# Side-chain changes in a nanobody modelled against a Nocardia DUF397 protein

The target was a DUF397 domain-containing protein from an unclassified Nocardia, or possibly one domain of it, with the sequence: MSAPDLPRIRGWFKSSWSSETQTCVEVRLGDEVVTVRDSKFIGSAEYQPVVSVAAGQWPALLELAGRRVSGEVADSVAIAVGDDGGAVISGQGVSLVYDRGEWDAFVKGVVAGEFAFG

The starting binder was a 121-residue nanobody: QVQLQESGGGLVQAGGSLRLSCAASRSISSLLVMNWYRQPPGMQRELVATILATGGTLYADSVKGRFTISRDRARNTVYLQMNSLKPEDTGVYYCNAIADSKAAGGLEQYWGQGTQVTVSS

This is the structural model for those sequences.
Amino acid sequence: MSAPDLPRIRGWFKSSWSSETQTCVEVRLGDEVVTVRDSKFIGSAEYQPVVSVAAGQWPALLELAGRRVSGEVADSVAIAVGDDGGAVISGQGVSLVYDRGEWDAFVKGVVAGEFAFG
Amino acid sequence: QVQLQESGGGLVQAGGSLRLSCAASRSISSLLVMNWYRQPPGMQRELVATILATGGTLYADSVKGRFTISRDRARNTVYLQMNSLKPEDTGVYYCNAIADSKAAGGLEQYWGQGTQVTVSS
């Protein structure tokens, strides 16, 4: 049994295509769960909406995002992509809305492999 | 502009049922999703159910198996059928629609004013 690749340093991160001043998709890669949030949120972090995706389902969600198509994964999370490039990520209990610039930066990061498990 | 209006809330005993309706003032072009949220007393608004324009549905774990979201395109209305209601389902229920808007240069959200649901034991 080989040692698994170590995950990136635990913490929230964003696409390298996001500017420092742009609001963005933020992701945290956990061992069992990937969490997604919106940097636009104002308020206490304990109340910030977070979409949770089982780690085993994360690659399928990234596949949808990279192809810029709408779809559902395991009846637990969905992406809806608008014609002019914005998107909604919906989870059980949370809906995150991203504008075209935010989504474009995220998709570029996805295609570049920045959000894959290591 | 599109306006959303919820109806069907009220007082119901635990174990009972209610059907909420959310009527849009006109058809929403380029719709992506319609959602039901709820805000329990003293708590943050939380997503309860989602229906995508493609027909897919998602539910919060706390309501799965008890609530059903559906859409009547002809009436520009989304419904939330709530069965086996519990006191913790009490709150103001809001309808939300998200659509792609060229005029807005991206996604635009529409919100209703809310309808009160109270579940007594």

The site lay mainly on target strands between E72 and Y98, with acidic loop residues at D75, D83, D84 and D99 and a helical R100. The nanobody met it with all three CDR loops and part of its framework. Residues are numbered sequentially along each chain, not by an antibody scheme.

All structures and outcomes here were computed rather than measured, and real binding may differ. Each step altered the parent sequence, the best design up to that point, and its changes were carried forward only if predicted binding improved.

## 1. Positions 100 and 105

The first step changed D to R at position 100 and G to K at position 105, both in CDR3. Binder D100 had rested against target G82 and D84, hydrogen bonding to the backbone of D83 and D84 despite sharing their charge. Binder G105 had made a backbone hydrogen bond to target R100.

The variant was predicted to underperform the parent sequence and could not be placed reliably. Any charge benefit from arginine may have been outweighed by lost backbone bonds, or by lysine approaching target R100.

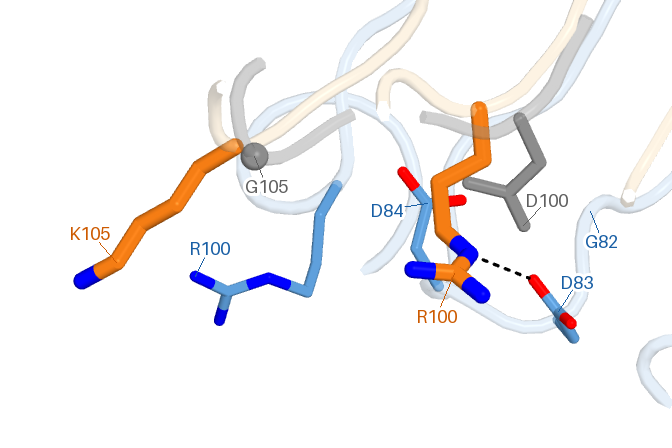
D to R at position 100 and G to K at position 105 near target G82, D83, D84 and R100, with old side chains gray, new ones orange and target residues blue. Only one of the repeated predictions is pictured each time, with dashes for its possible hydrogen bonds; the text goes by what most predictions agree on, which may be fewer bonds.

## 2. Positions 29, 52 and 58

This step changed S to D at position 29 and L to F at positions 52 and 58. Binder S29 had no lasting contact. In CDR2, L52 lay against target A78, and L58 covered target D75 to A78 and S90.

These changes greatly weakened predicted binding, leaving no dependable pose. Two rigid rings may have been too bulky for the strand surface.

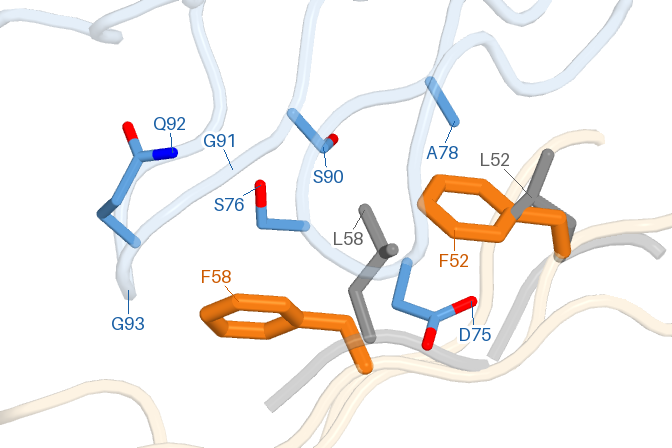
L to F at positions 52 and 58, with target S76, A78 and S90.

## 3. Positions 100 and 107

Here D became A at position 100 and L became R at position 107. Binder D100 had bonded to the target's D83–D84 backbone, while L107 had covered target G86, A87 and V97.

Once altered, the binder was expected to grip far more loosely than the parent sequence, and its placement was uncertain. Alanine has no side-chain hydrogen bonds, and arginine probably suited the nonpolar patch poorly.

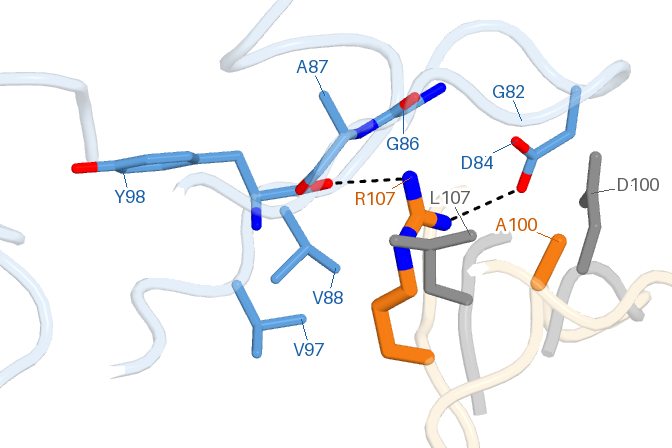
D to A at position 100 and L to R at position 107, with target D84, G86, A87 and V97.

## 4. Positions 35 and 109

The changes were N to S at position 35 and Q to T at position 109. The old residues had only grazed target S95 and V97, respectively.

In this variant the modelled association was weaker than in the parent sequence, with no trustworthy pose. Such light contacts did not explain the loss.

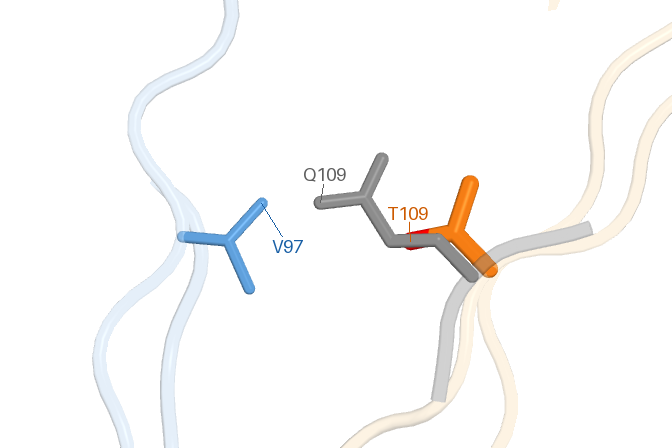
Q to T at position 109, beside target V97.

## 5. Positions 58, 102 and 105

This step changed L to N at position 58, K to S at position 102 and G to F at position 105. Binder L58 had spanned target D75 to A78 and S90, K102 had brushed target D84, and G105 had bonded to target R100.

The prediction pointed to a much looser binder, without a settled pose. Asparagine may have sacrificed leucine's nonpolar packing, though either CDR3 change could have contributed.

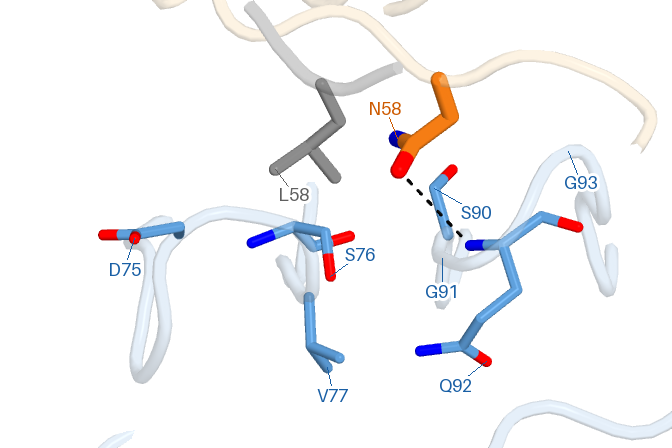
L to N at position 58, with target S76, V77 and S90.

## 6. Positions 33, 35 and 101

The step introduced V to F at position 33, N to D at position 35 and S to Y at position 101. All three old contacts were light: V33 with target A80 and V88, N35 with target S95, and S101 with target D84.

On assessment, the variant fell far below the parent sequence in predicted binding and had no clear position on the target. Crowding by the rings or partial burial of the new charge may have been responsible.

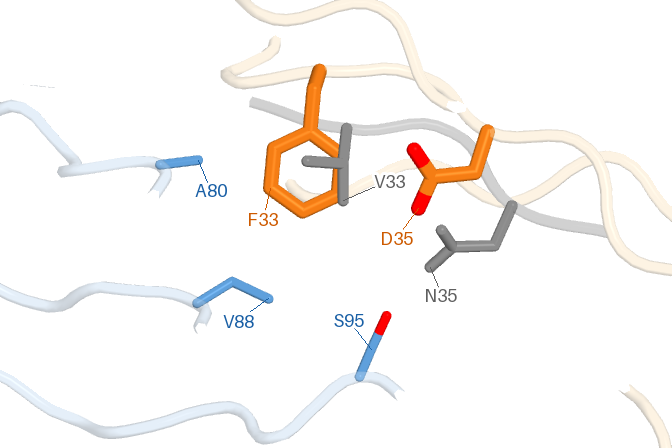
V to F at position 33 and N to D at position 35, with target A80, V88 and S95.

## 7. Positions 105 and 107

Here G became D at position 105 and L became T at position 107. Binder G105 had bonded through its backbone to target R100, and L107 had lain across target G86, A87 and V97.

The pair strengthened predicted binding, and the variant became the parent sequence. Binder D105 lightly touched target D99, while T107 kept V97 and added a backbone hydrogen bond to D99. Binder L32 moved from target G82 onto A87 and V88, L52 gained target A80, and D100 no longer sat near the charge of target D83. This resettling may have produced the gain, which neither change could claim alone.

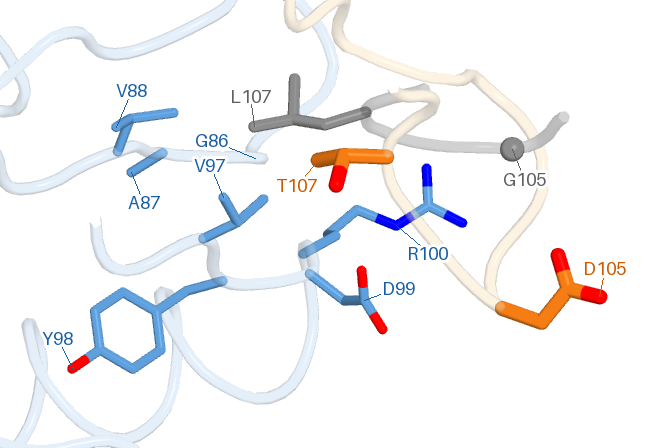
G to D at position 105 and L to T at position 107, with target V97, D99 and R100.

## 8. Positions 33, 98 and 107

This step changed V to L at position 33, I to L at position 98 and T to Q at position 107. Binder V33 and I98 had both pressed against target V88, I98 and T107 had shared target V97, and T107 had bonded to target D99.

With these changes, the expected grip was far looser than that of the parent sequence, and the pose was unresolved. All three removed β-branched side chains, whose compact shape may have suited the target's valines.

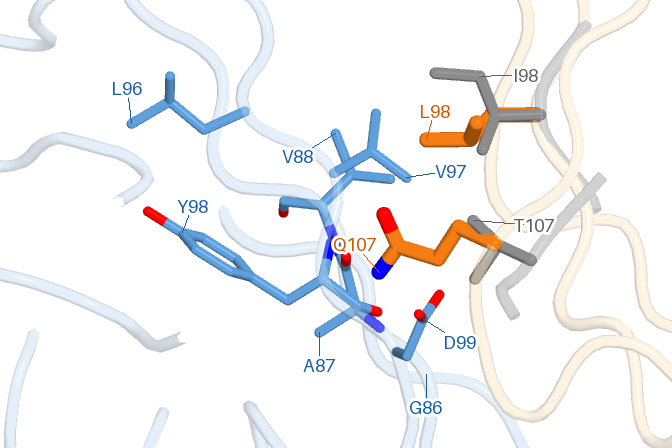
I to L at position 98 and T to Q at position 107, laid onto the parent's pose, with target V88, V97 and D99.

## 9. Positions 56 and 102

The changes were G to R at position 56 and K to Y at position 102. Binder G56 had skimmed target E72, and K102 now lay against target D84.

The variant's computed association was much weaker than that of the parent sequence, with no reliable placement. Tyrosine removed a positive charge beside D84, and CDR2 may have needed glycine's flexibility.

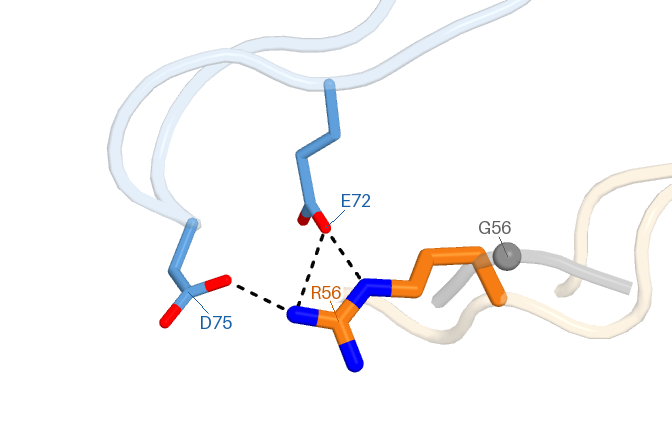
G to R at position 56, near target E72 and D75.

## 10. Positions 98, 100 and 105

Here I became L at position 98, D became S at position 100 and D became P at position 105. Binder I98 had contacted target V88 and V97, D100 had bonded to the target backbone from D84 to G86, and D105 had grazed target D99.

The model indicated a far looser binder and found no convincing pose. Serine may have been too short for the backbone bonds, and proline may have distorted CDR3.

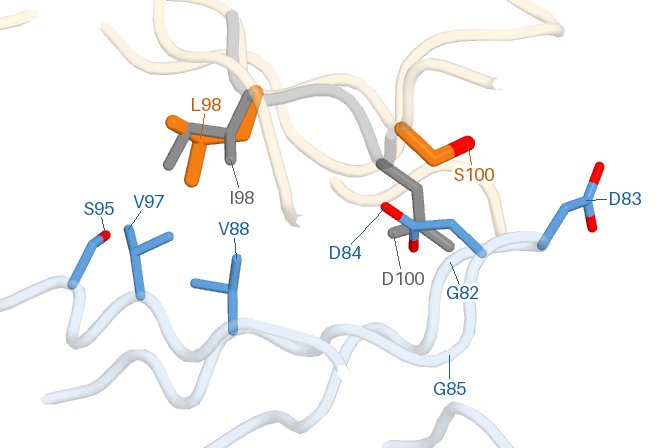
I to L at position 98 and D to S at position 100, with target D84, G85, V88 and V97.

## 11. Positions 54, 98 and 102

This step changed T to Q at position 54, I to L at position 98 and K to N at position 102. Binder T54 had brushed target S70, I98 had met target V88 and V97, and K102 had rested on target D84.

The variant was predicted to perform far worse than the parent sequence, and its pose was indeterminate. Leucine at 98 had now accompanied three large losses, suggesting a preference for isoleucine, although it was never tested alone.

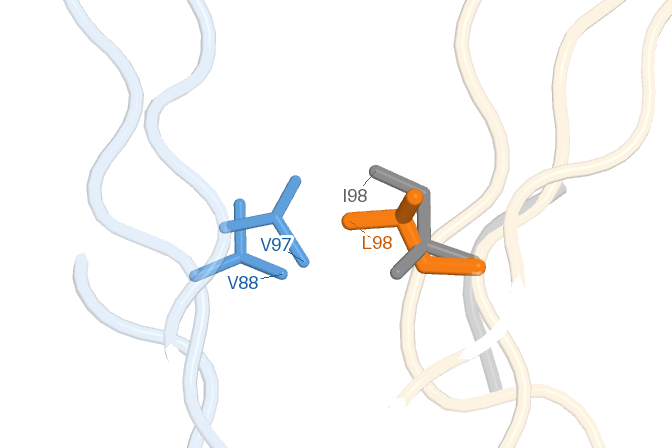
I to L at position 98, laid onto the parent's pose, with target V88 and V97.

## 12. Positions 101, 105 and 107

The step introduced S to N at position 101, D to G at position 105 and T to L at position 107. Binder S101 and D105 had lightly touched target D84 and D99, respectively, while T107 had contacted target V97 and bonded to D99.

Their effect was to weaken predicted binding. Binder N101 still grazed target D84, G105 brushed target D84 and R100, and L107 regained target G86 and A87. Binder L32 left target A87 and V88, and L47 lost a backbone bond to target G93. Apart from N101 this was the starting sequence, so the loss probably reflected the reversal of step 7.

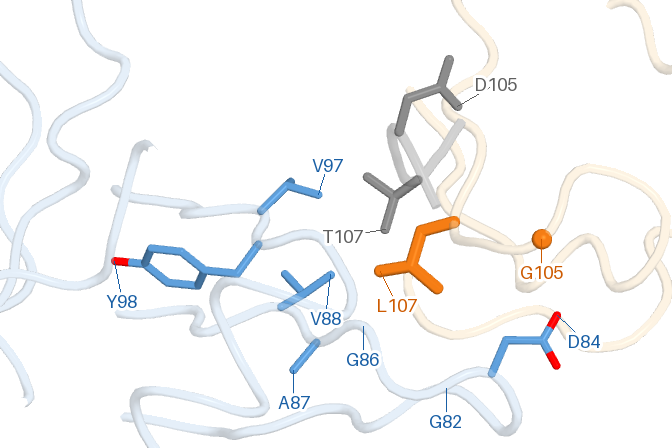
D to G at position 105 and T to L at position 107, with target D84, G86, A87 and V97.

## 13. Positions 31, 54 and 107

Here L became F at position 31, T became S at position 54 and T became L at position 107. Binder L31 had no persistent contact, T54 had skimmed target S70, and T107 had engaged target V97 and D99.

Once these changes were made, the expected grip was tighter, and the variant became the parent sequence. Binder F31 made no regular contact, but S54 hydrogen bonded to target E72, which L52 also reached. Binder L107 covered target G86, A87 and V97, D105 formed a salt bridge with target R100, and L32 traded target V81, A87 and V88 for G82. The new polar bonds plausibly helped. Leucine at 107 had also appeared in step 12, so it did not guarantee a gain.

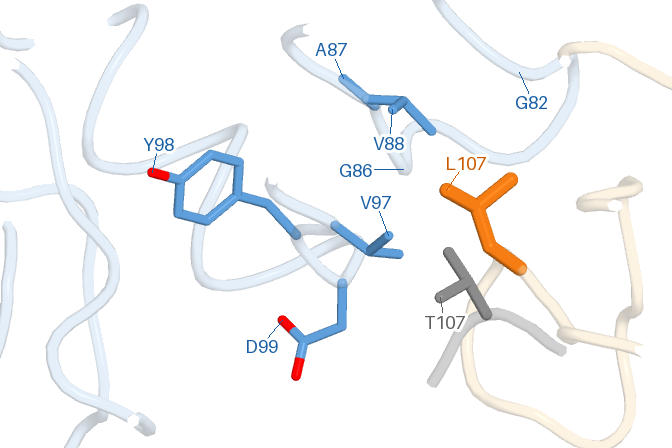
T to L at position 107, with target G86, A87, V97 and D99.

## 14. Positions 35, 52 and 58

This step changed N to I at position 35 and L to I at positions 52 and 58. Binder N35 had grazed target S95, L52 had met target E72 and A78, and L58 had covered target S76, S90 and G91.

In this variant the predicted association was far weaker than in the parent sequence. Binder I35 still grazed S95, I52 contacted target G71, A78 and A80, and I58 spread over target S76 to A78, S90 and Q92. Hydrogen bonds appeared from binder D61 to target Q92 and binder A104 to target R100, but the S54–E72 bond and D105–R100 salt bridge vanished. The isoleucines may have shifted the binder off those anchors.

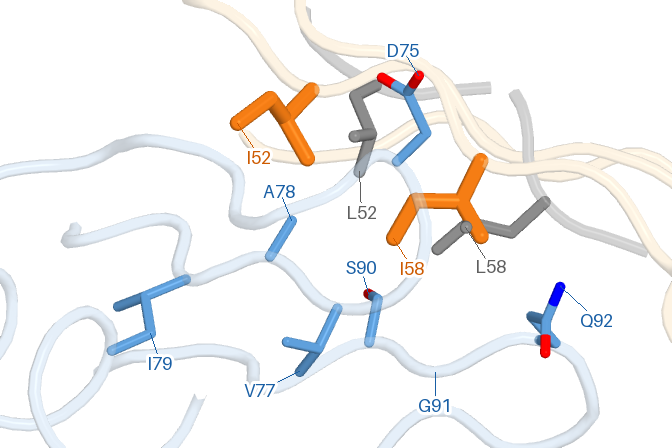
L to I at positions 52 and 58, with target V77, A78, S90 and Q92.

## 15. Positions 56 and 109

The changes were G to K at position 56 and Q to V at position 109. The old residues had made only faint contact with target E72 and V97, respectively.

The computed outcome was a much looser binder with no secure pose. As in step 9, a long basic residue at 56 brought no evident benefit near E72, perhaps because the loop required glycine.

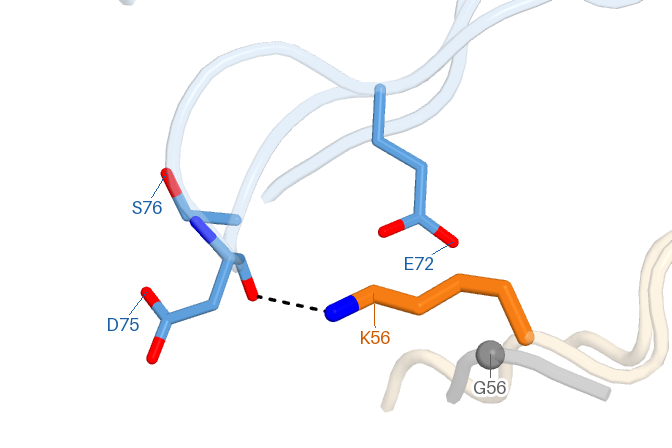
G to K at position 56, near target E72, D75 and S76.

## 16. Positions 54 and 100

Here S became H at position 54 and D became N at position 100. Binder S54 had bonded to target E72. Binder D100 had contacted target G82 and D83 and bonded to the D83 backbone, close to the charges of D83 and D84.

The variant trailed the parent sequence in predicted binding. Binder H54 merely brushed E72, whereas N100 kept the aspartate's contacts, shed its charge and added a hydrogen bond to target D83. The lost E72 bond was therefore the likelier cause.

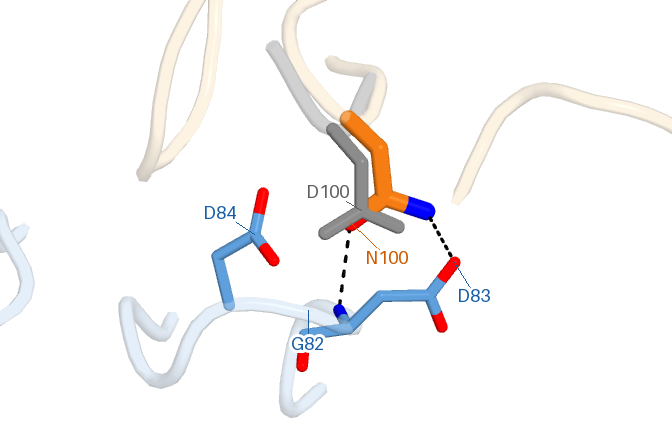
D to N at position 100, with target G82, D83 and D84.

## 17. Positions 52 and 58

This step changed L to F at positions 52 and 58. Binder L52 had lain against target E72 and A78, and L58 against target S76, S90 and G91.

The pair sharply weakened predicted binding and left no credible pose. This echoed step 2 without the change at position 29, suggesting that at least one ring did not fit.

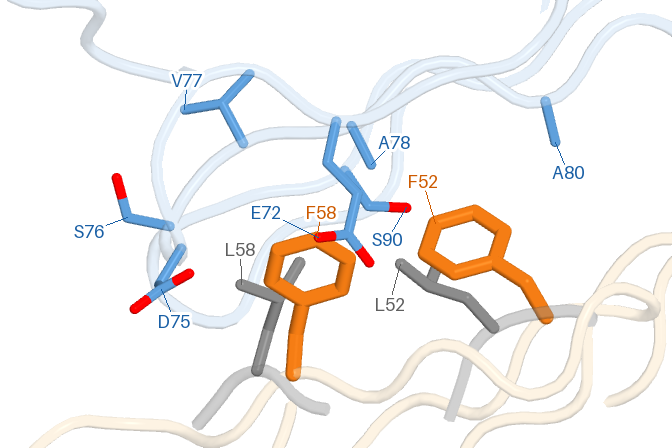
L to F at positions 52 and 58, with target E72, S76, A78 and S90.

## The resulting design and the target's preferences

The best design came from step 13: QVQLQESGGGLVQAGGSLRLSCAASRSISSFLVMNWYRQPPGMQRELVATILASGGTLYADSVKGRFTISRDRARNTVYLQMNSLKPEDTGVYYCNAIADSKAADGLEQYWGQGTQVTVSS

It differed from the start by L to F at position 31, T to S at position 54 and G to D at position 105. It was predicted to bind far better than the start, with a confidently modelled interface.

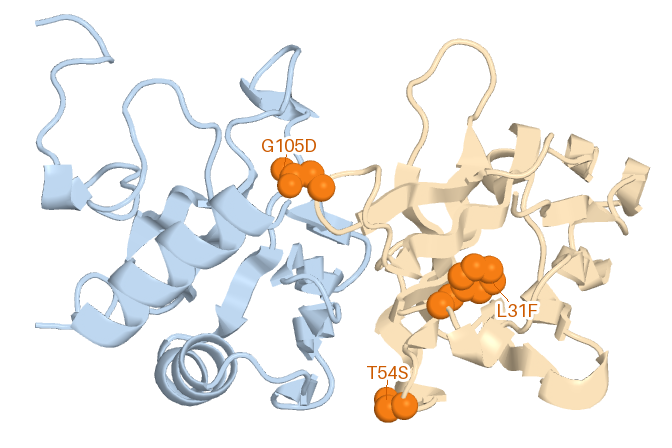
The final complex, with the target pale blue, the binder pale orange and side chains that differ from the start as orange spheres.

Because changes always came in groups, preferences at single positions remain inferences. The predictions favored aliphatic binder residues over the target's strands: L52 and L58 around target A78 and S90, V33 and I98 on target V88, and L107 on target G86, A87 and V97, where threonine was also accommodated. Binder L32 and L47, never varied, covered target G82 and G93 to S95.

Around this core, the predictions favored short polar side chains: binder S54 for target E72, D105 for target R100, and D100 for the target backbone near D83, despite the nearby negative charges. They disfavored variants with paired phenylalanines or isoleucines at 52 and 58, leucine at 98, long polar residues at 107, or replacements for binder G56 and K102. Basic residues added near the target's acidic groups never accompanied a predicted gain, suggesting that close fit mattered more here than charge matching alone.